The target is an S-protein homolog from the legume tribe Phaseoleae, or possibly one domain of it. The binding site is the edge of a beta sheet, together with the neighboring strand and loops.

Target sequence: MLKSLVTIIVFLLIVRAQDDLGDDSIFDGRKTVCVLNGMNDDILVYLHCQSRYNDLGQHVLAVGEYQEWSFRDNIRDTTLFWCTMDAGKVHASFQVYRAEIEEKLCDSQCNRTLTNDGGYFYDQFHGYWEKRLSWYIP

Starting minibinder, 63 residues long: MVRGELEREGEKSYRLDIEILDPDQPDIIQRVQILIDADSDEEARRQAEERVRYYEEWLRELQ

Modelled complex:
């Protein structure tokens, strides 16, 4: 039997995306990035995300847990958050939010799910999860 | 400032919502959702307090 906490959490994230129909979120400029541990075993995700100006600290996420943070994009649309991740034997570094790309993929809710086969980003405008990250172990 | 809010969602299932406001990063609001399995409300509260204390200590060390 597949333990599909990821399926349940993805469903909840889809509902959250529908709730973001208000015009104020678009003109307010505030974005939320949400990173979910969607692994299909009991692997802990050690996640450390930061930008040029903000260090969000290291977080430990069990399967089904998530970290989110909200911020405003700067006026020049140059906001970049990147993360390092340790999950079992996987060690990765990746860009979790890049303003010029994400403006075409999420309105205000930029949802990410980290799974055993890769990192998935939600395309809020087209309504599907896109695999954007592949884990590579040197 | 770290605030935790604990809610029972099932027979032995609880959700802990933690909000983190770092005064040195006032433009950032962080939230963490933690899932707790516990046999009683008292055990769930104990686990929740431990998880909240982790973030309180972590935030203090960043000062």
């Amino acid at each position: 039997m597949l333990k599909s906490l990821v399926t349940i959490i993805v469903f909840l994230l889809i509902v959250r995306a529908q709730d973001d129909l208000g015009d104020d979120s678009i003109f307010d400029g505030r974005k939320t990035v949400c990173v979910l541990n969607g692994m299909n075993d009991d692997i802990l995700v050690y996640l450390h995300c930061q930008s040029r100006y903000n260090d969000l600290g290291q977080h430990v996420l069990a399967v089904g847990e998530y970290q989110e943070w909200s911020f405003r994009d700067n006026i020049r649309d140059t906001t970049l958050f990147w993360c390092t991740m340790d999950a079992g034997k996987v060690h990765a570094s990746f860009q979790v939010y890049r303003a010029e790309i994400e403006e075409k993929l999420c309105d205000s809710q930029c949802n990410r799910t980290l799974t055993n086969d890769g990192g998935y980003f939600y395309d809020q405008f087209h309504g599907y999860w896109e695999k954007r990250l592949s884990w590579y172990i040197p | 400032m770290v605030r935790g809010e604990l809610e029972r969602e099932g027979e032995k299932s609880y959700r802990l919502d933690i909000e983190i406001l770092d005064p040195d990063q006032p433009d950032i609001i962080q939230r963490v959702q933690i899932l707790i399995d516990a046999d009683s409300d008292e055990e769930a509260r104990r686990q929740a307090e431990e998880r909240v204390r982790y973030y309180e200590e972590w935030l203090r060390e960043l000062q």

All structures and outcomes described here are computed, so they are plausible predictions that no measurement has confirmed.

The binder's third strand pairs with the target's sheet through backbone hydrogen bonds from I29, R31 and Q33 to target S70, E68 and Y66. Binder loop residues Q25 and I28 meet target N54, while Y55 and W58, on the binder's helix, lie over target L56, G57 and H59. Each mutant is built on and compared with the baseline, the best design so far.

The first mutant changes I to L at position 29 and Q to M at position 33. Both old residues pair with the target strand, and the Q33 side chain also rests on and hydrogen-bonds to target Y66. With these substitutions, predicted affinity rises, and both enter the baseline. The pairing persists, M33 lies against Y66, and binder R15 now hydrogen-bonds to that tyrosine. Binder W58 gains contact with target H59 and a hydrogen bond to the Q58 backbone. Flexible, nonpolar methionine may suit the aromatic ring, though its effect cannot be separated from that of L29.

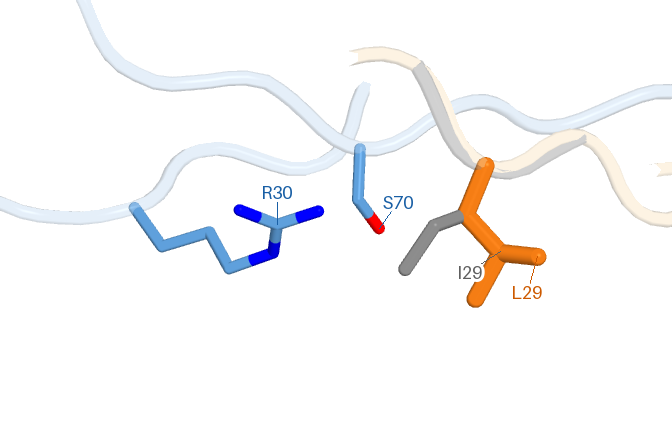
I to L at position 29 near target R30 and S70, with the old side chain gray, the new one orange and target residues blue. Each close-up shows one of several predicted models, with close polar atoms joined by dashes; some don't hold up in repeat predictions, and the text doesn't count them.

Next come L to Y at position 29 and M to N at position 33, which face target S70 and Y66. This mutant is predicted to bind far less strongly than the baseline. Y29 adds contact with S70 and N33 still touches Y66, but binder R15 loses its bond to Y66 and binder L62 leaves target G57. Short, polar asparagine may cover the ring less well than methionine.

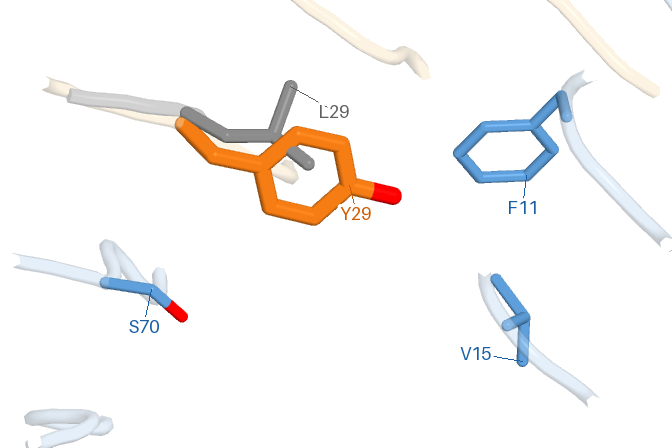
L to Y at position 29, with the old binder overlaid on the new pose and target F11, V15 and S70.

Another mutant has I to Q at position 28, which leans on target N54, and Y to Q at position 55, which hydrogen-bonds to target H59. When these are introduced, the modelled complex is much weaker. The glutamines hydrogen-bond to those same partners, yet binder Q25 lets go of target D55, and binder W58 of Q58 and H59. Hydrogen bonding alone apparently does not replace the shape of the original side chains.

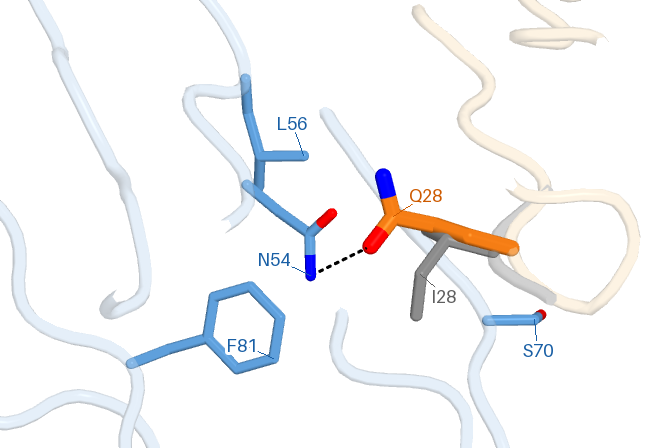
I to Q at position 28, overlaid, with target N54, L56, S70 and F81.

Q to N at position 25 is combined with M to D at position 33. Q25 hydrogen-bonds to target N54 and the D55 backbone, while M33 covers Y66. Of the two designs, the baseline is by far the better predicted binder. N25 loses those hydrogen bonds, probably for lack of reach. D33 bonds to Y66, but binder R15 no longer does, and binder W58 parts from target Q58 and H59.

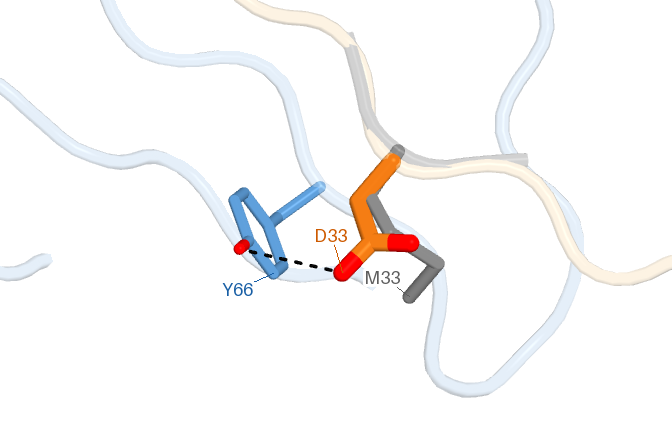
M to D at position 33, overlaid, with target Y66.

The following mutant carries M to R at position 33, over target Y66, and L to R at position 35, against target G64 and E65. The prediction classes it as strongly affinity-reducing. R33 hydrogen-bonds to Y66 in place of binder R15. R35 keeps its backbone bond to E65 but no longer nestles against it, and it is binder R51 that gains a salt bridge there. Nonpolar cover may matter more than charge along this stretch.

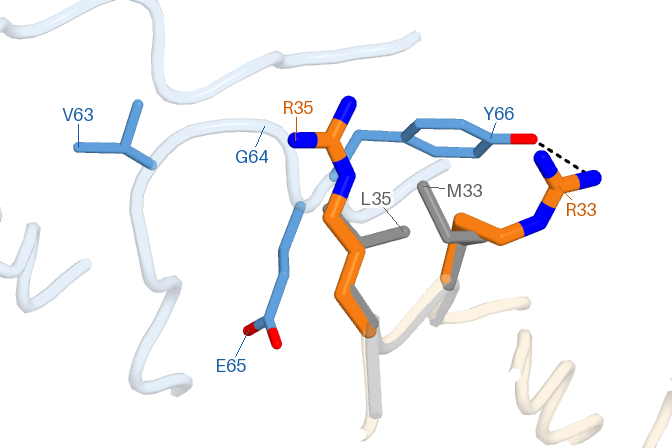
L to R at position 35 and M to R at position 33, with target V63, G64, E65 and Y66.

I to A at position 28 and R to A at position 31 trim side chains that respectively touch target N54 and form a salt bridge with target E68. Predicted binding worsens. Both alanines still touch their partners and the strand pairing survives, but the salt bridge to E68 is gone, a likely part of the cost.

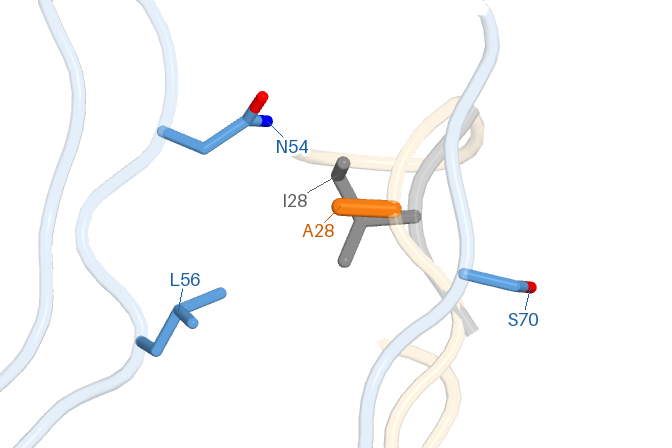
I to A at position 28, overlaid, with target N54, L56 and S70.

V to F at position 32 accompanies M to H at position 33. V32 only grazes target H59, L61 and Y66, whereas M33 rests on Y66. With this pair, computed affinity falls. F32 reaches target H59 and Q67 and H33 stays on Y66, but binder R15, Q30 and W58 lose hydrogen bonds to Y66, H59 and Q58, respectively. The rings may be making their contacts at their neighbors' expense.

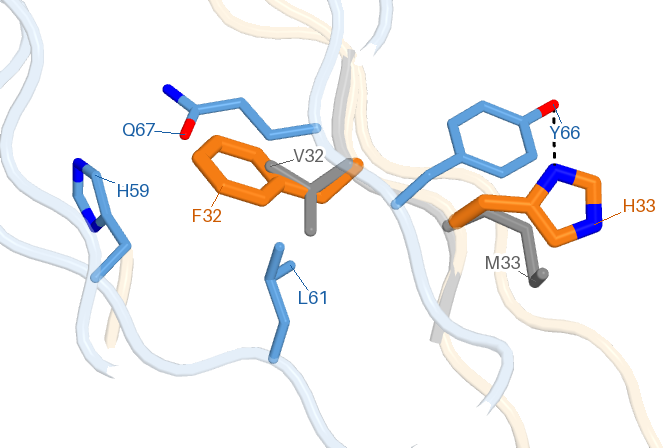
M to H at position 33 and V to F at position 32, overlaid, with target H59, L61, Y66 and Q67.

The next substitutions are D to K at position 27, loosely near target R30, N54, S70 and F71, and Y to R at position 55, the partner of target H59. The mutant is expected to bind much less strongly than the baseline. The binder shifts, R55 bonds to the backbone of target V60 instead of H59, and binder W58 loses its bond to Q58. Losing the tyrosine may unseat the helix, although the charge reversal at position 27 could also contribute.

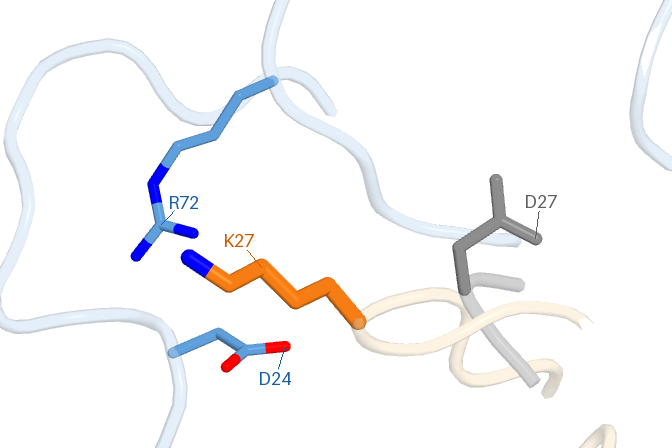
D to K at position 27, overlaid, with target D24 and R72.

I to V at position 18, in the second strand, and E to I at position 49, in the helix, alter residues with no lasting target contact. Once they are introduced, the predicted complex is tighter, and both join the baseline. Neither new residue engages the target, so the contacts do not explain the gain. An effect on the binder's own fold is one possibility.

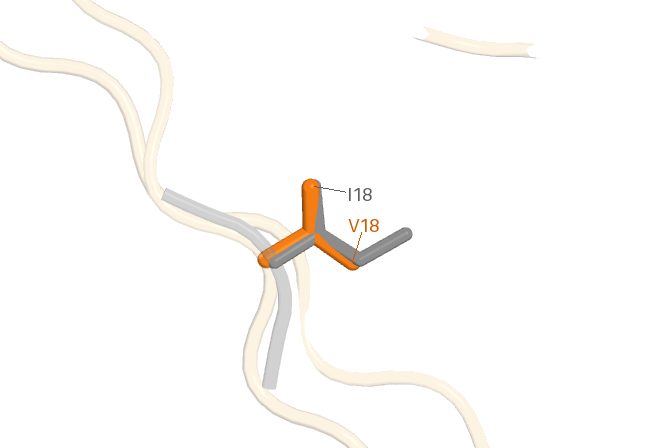
I to V at position 18, with no target residue near enough to draw.

R to V at position 15 is paired with L to R at position 35. R15 hydrogen-bonds to target Y66, and L35 sits against G64 and E65. Between mutant and baseline, the better predicted binder is the baseline. V15 makes no stable contact, R35 retains only its backbone bond, and binder Y55 loses its bond to target H59. Either substitution could account for the decline.

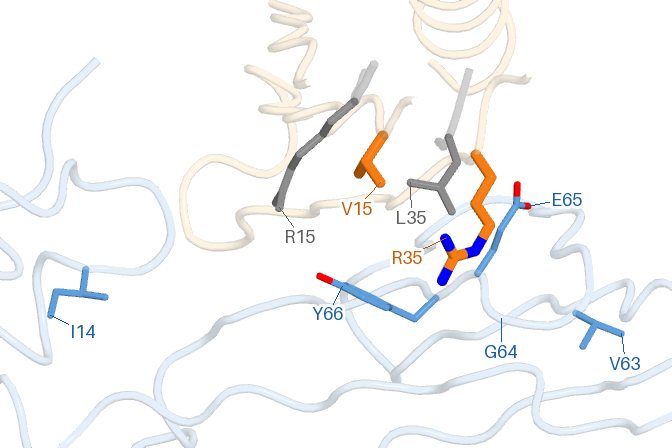
L to R at position 35 and R to V at position 15, with target I14, V63, G64, E65 and Y66.

Another mutant has D to L at position 17, which brushes target Y66, and L to H at position 29, which pairs with target S70. It is computed to be roughly affinity-neutral, and the baseline is unchanged. The contacts stay as they were. Position 29 probably tolerates histidine because its bond to S70 runs through the backbone.

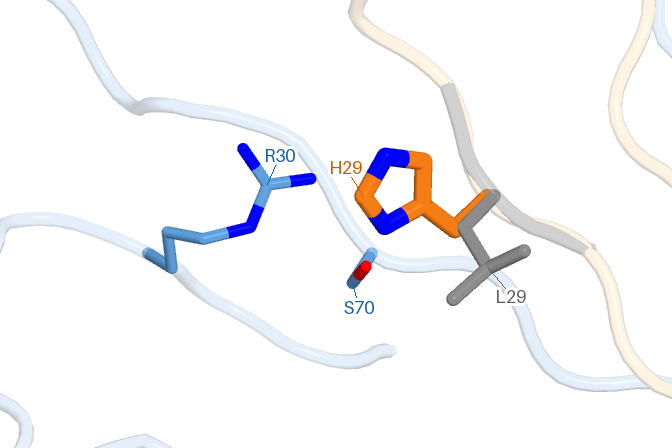
L to H at position 29, with target R30 and S70.

Q to Y at position 25 and R to E at position 31 replace the residue bonded to target N54 and D55 and the one bridged to target E68. Modelled binding worsens sharply. Y25 touches N54 without glutamine's hydrogen bonds, and E31 puts a negative charge beside E68, where repulsion is likely. Binder W58 and L62 also lose contacts.

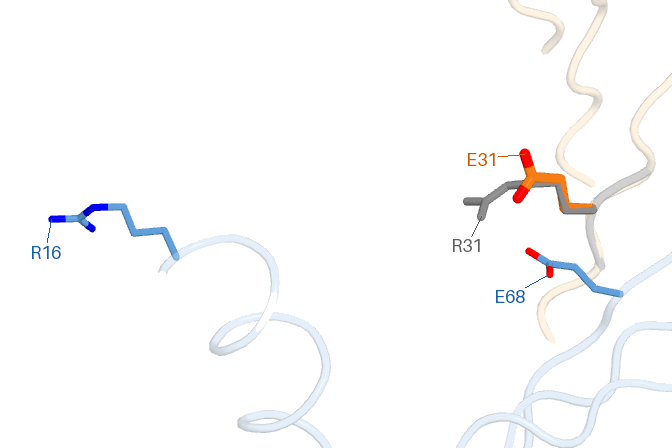
R to E at position 31, with target R16 and E68.

R to W at position 15 and M to R at position 33 change the side chains that respectively hydrogen-bond to and cover target Y66. With them, expected affinity drops. W15 merely skims target G64, while R33 keeps the pairing and the contact with Y66. Loss of the R15 hydrogen bond is a plausible cause, as is loss of methionine's nonpolar surface.

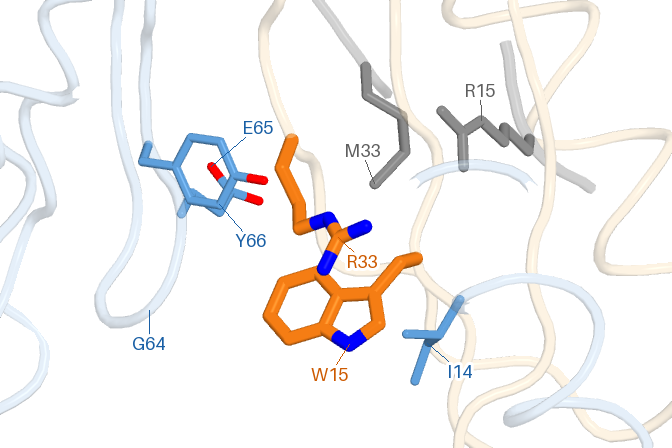
M to R at position 33 and R to W at position 15, with target I14, G64, E65 and Y66.

Next are I to M at position 28, beside target N54, and L to K at position 35, on target G64 and E65. This mutant is predicted to bind far more weakly than the baseline. M28 extends to target L56, W69, F71 and F81, and K35 preserves leucine's contacts, although binder Y55 loses its bond to H59. The contacts do not readily explain so large a drop, a reminder that touching more of the target need not help.

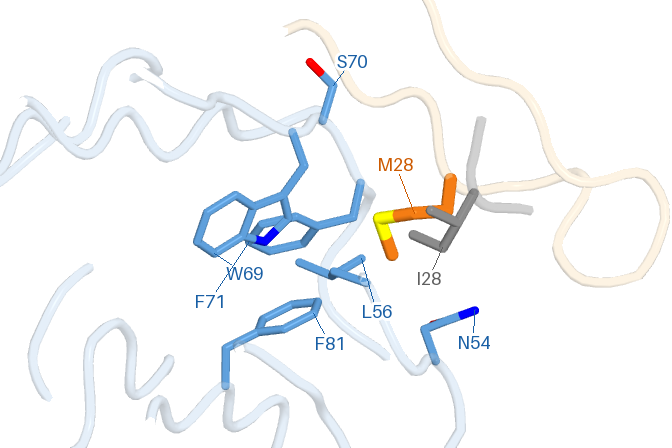
I to M at position 28, with target N54, L56, W69, S70, F71 and F81.

R to D at position 31 comes with I to R at position 34. R31 forms the salt bridge to target E68, while I34 hardly reaches E65. When both are introduced, the computed complex is weaker. R34 gains a salt bridge with E65, but D31 sits close to the like-charged E68, the binder shifts, and its Y55 loses the bond to H59. The new ion pair seems unable to offset these changes.

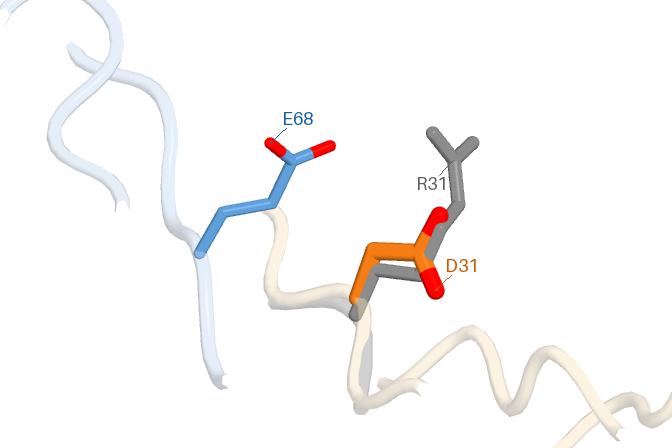
R to D at position 31, overlaid, with target E68.

M to Y at position 33 and L to H at position 35 put rings where aliphatic side chains cover target Y66, G64 and E65. Of the two designs, the baseline is the better predicted binder by a wide margin. Y33 touches Y66 and hydrogen-bonds to target E68, but H35 keeps only its backbone bond, and binder R15 and Y55 lose their bonds to Y66 and H59. These losses probably outweigh the added contacts.

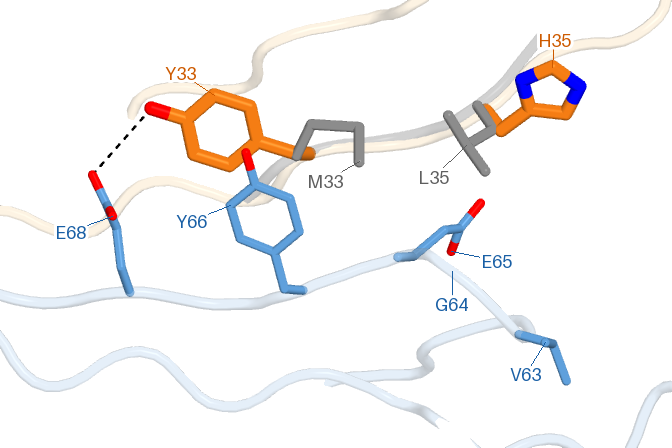
M to Y at position 33 and L to H at position 35, with target V63, G64, E65, Y66 and E68.

The best design carries I to V at position 18, I to L at position 29, Q to M at position 33 and E to I at position 49. It is predicted to bind far better than the start, with a confidently modelled interface.

Final sequence: MVRGELEREGEKSYRLDVEILDPDQPDILQRVMILIDADSDEEARRQAIERVRYYEEWLRELQ

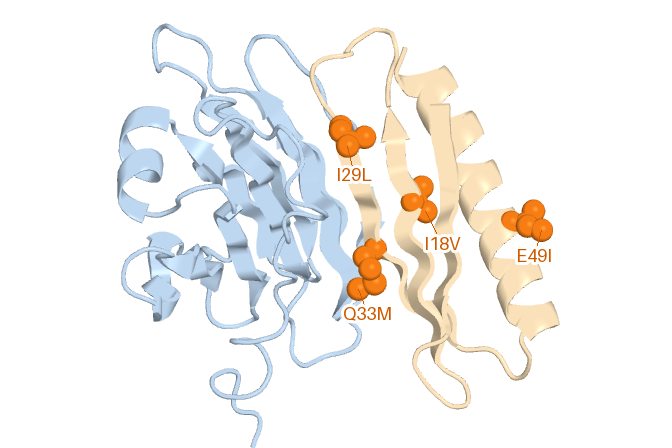
The final complex, with the target pale blue, the binder pale orange and side chains that differ from the start as orange spheres.

Against this target, the predictions favor a binder strand whose backbone, at positions 29, 31, 33 and 35, bonds to target S70, E68, Y66 and E65. Along it they favor arginine at 31 opposite E68, methionine at 33 over Y66, and leucine at 35 against G64 and E65, with binder R15 supplying a hydrogen bond to Y66. In the binder's loop, glutamine at 25 and isoleucine at 28 suit target N54, while binder Q30 and the aromatic Y55 and W58 hold the target from L56 to H59. Positions 17 and 29 appear to allow some variation, and changes away from the interface can help.

Because the substitutions come in pairs, preferences at single positions remain inferences. With that caution, the predictions argue against acidic residues at 31, polar, charged or aromatic replacements at 33 and 35, giving up the tyrosine at 55, and adding contacts at the cost of existing hydrogen bonds to target Y66 and H59.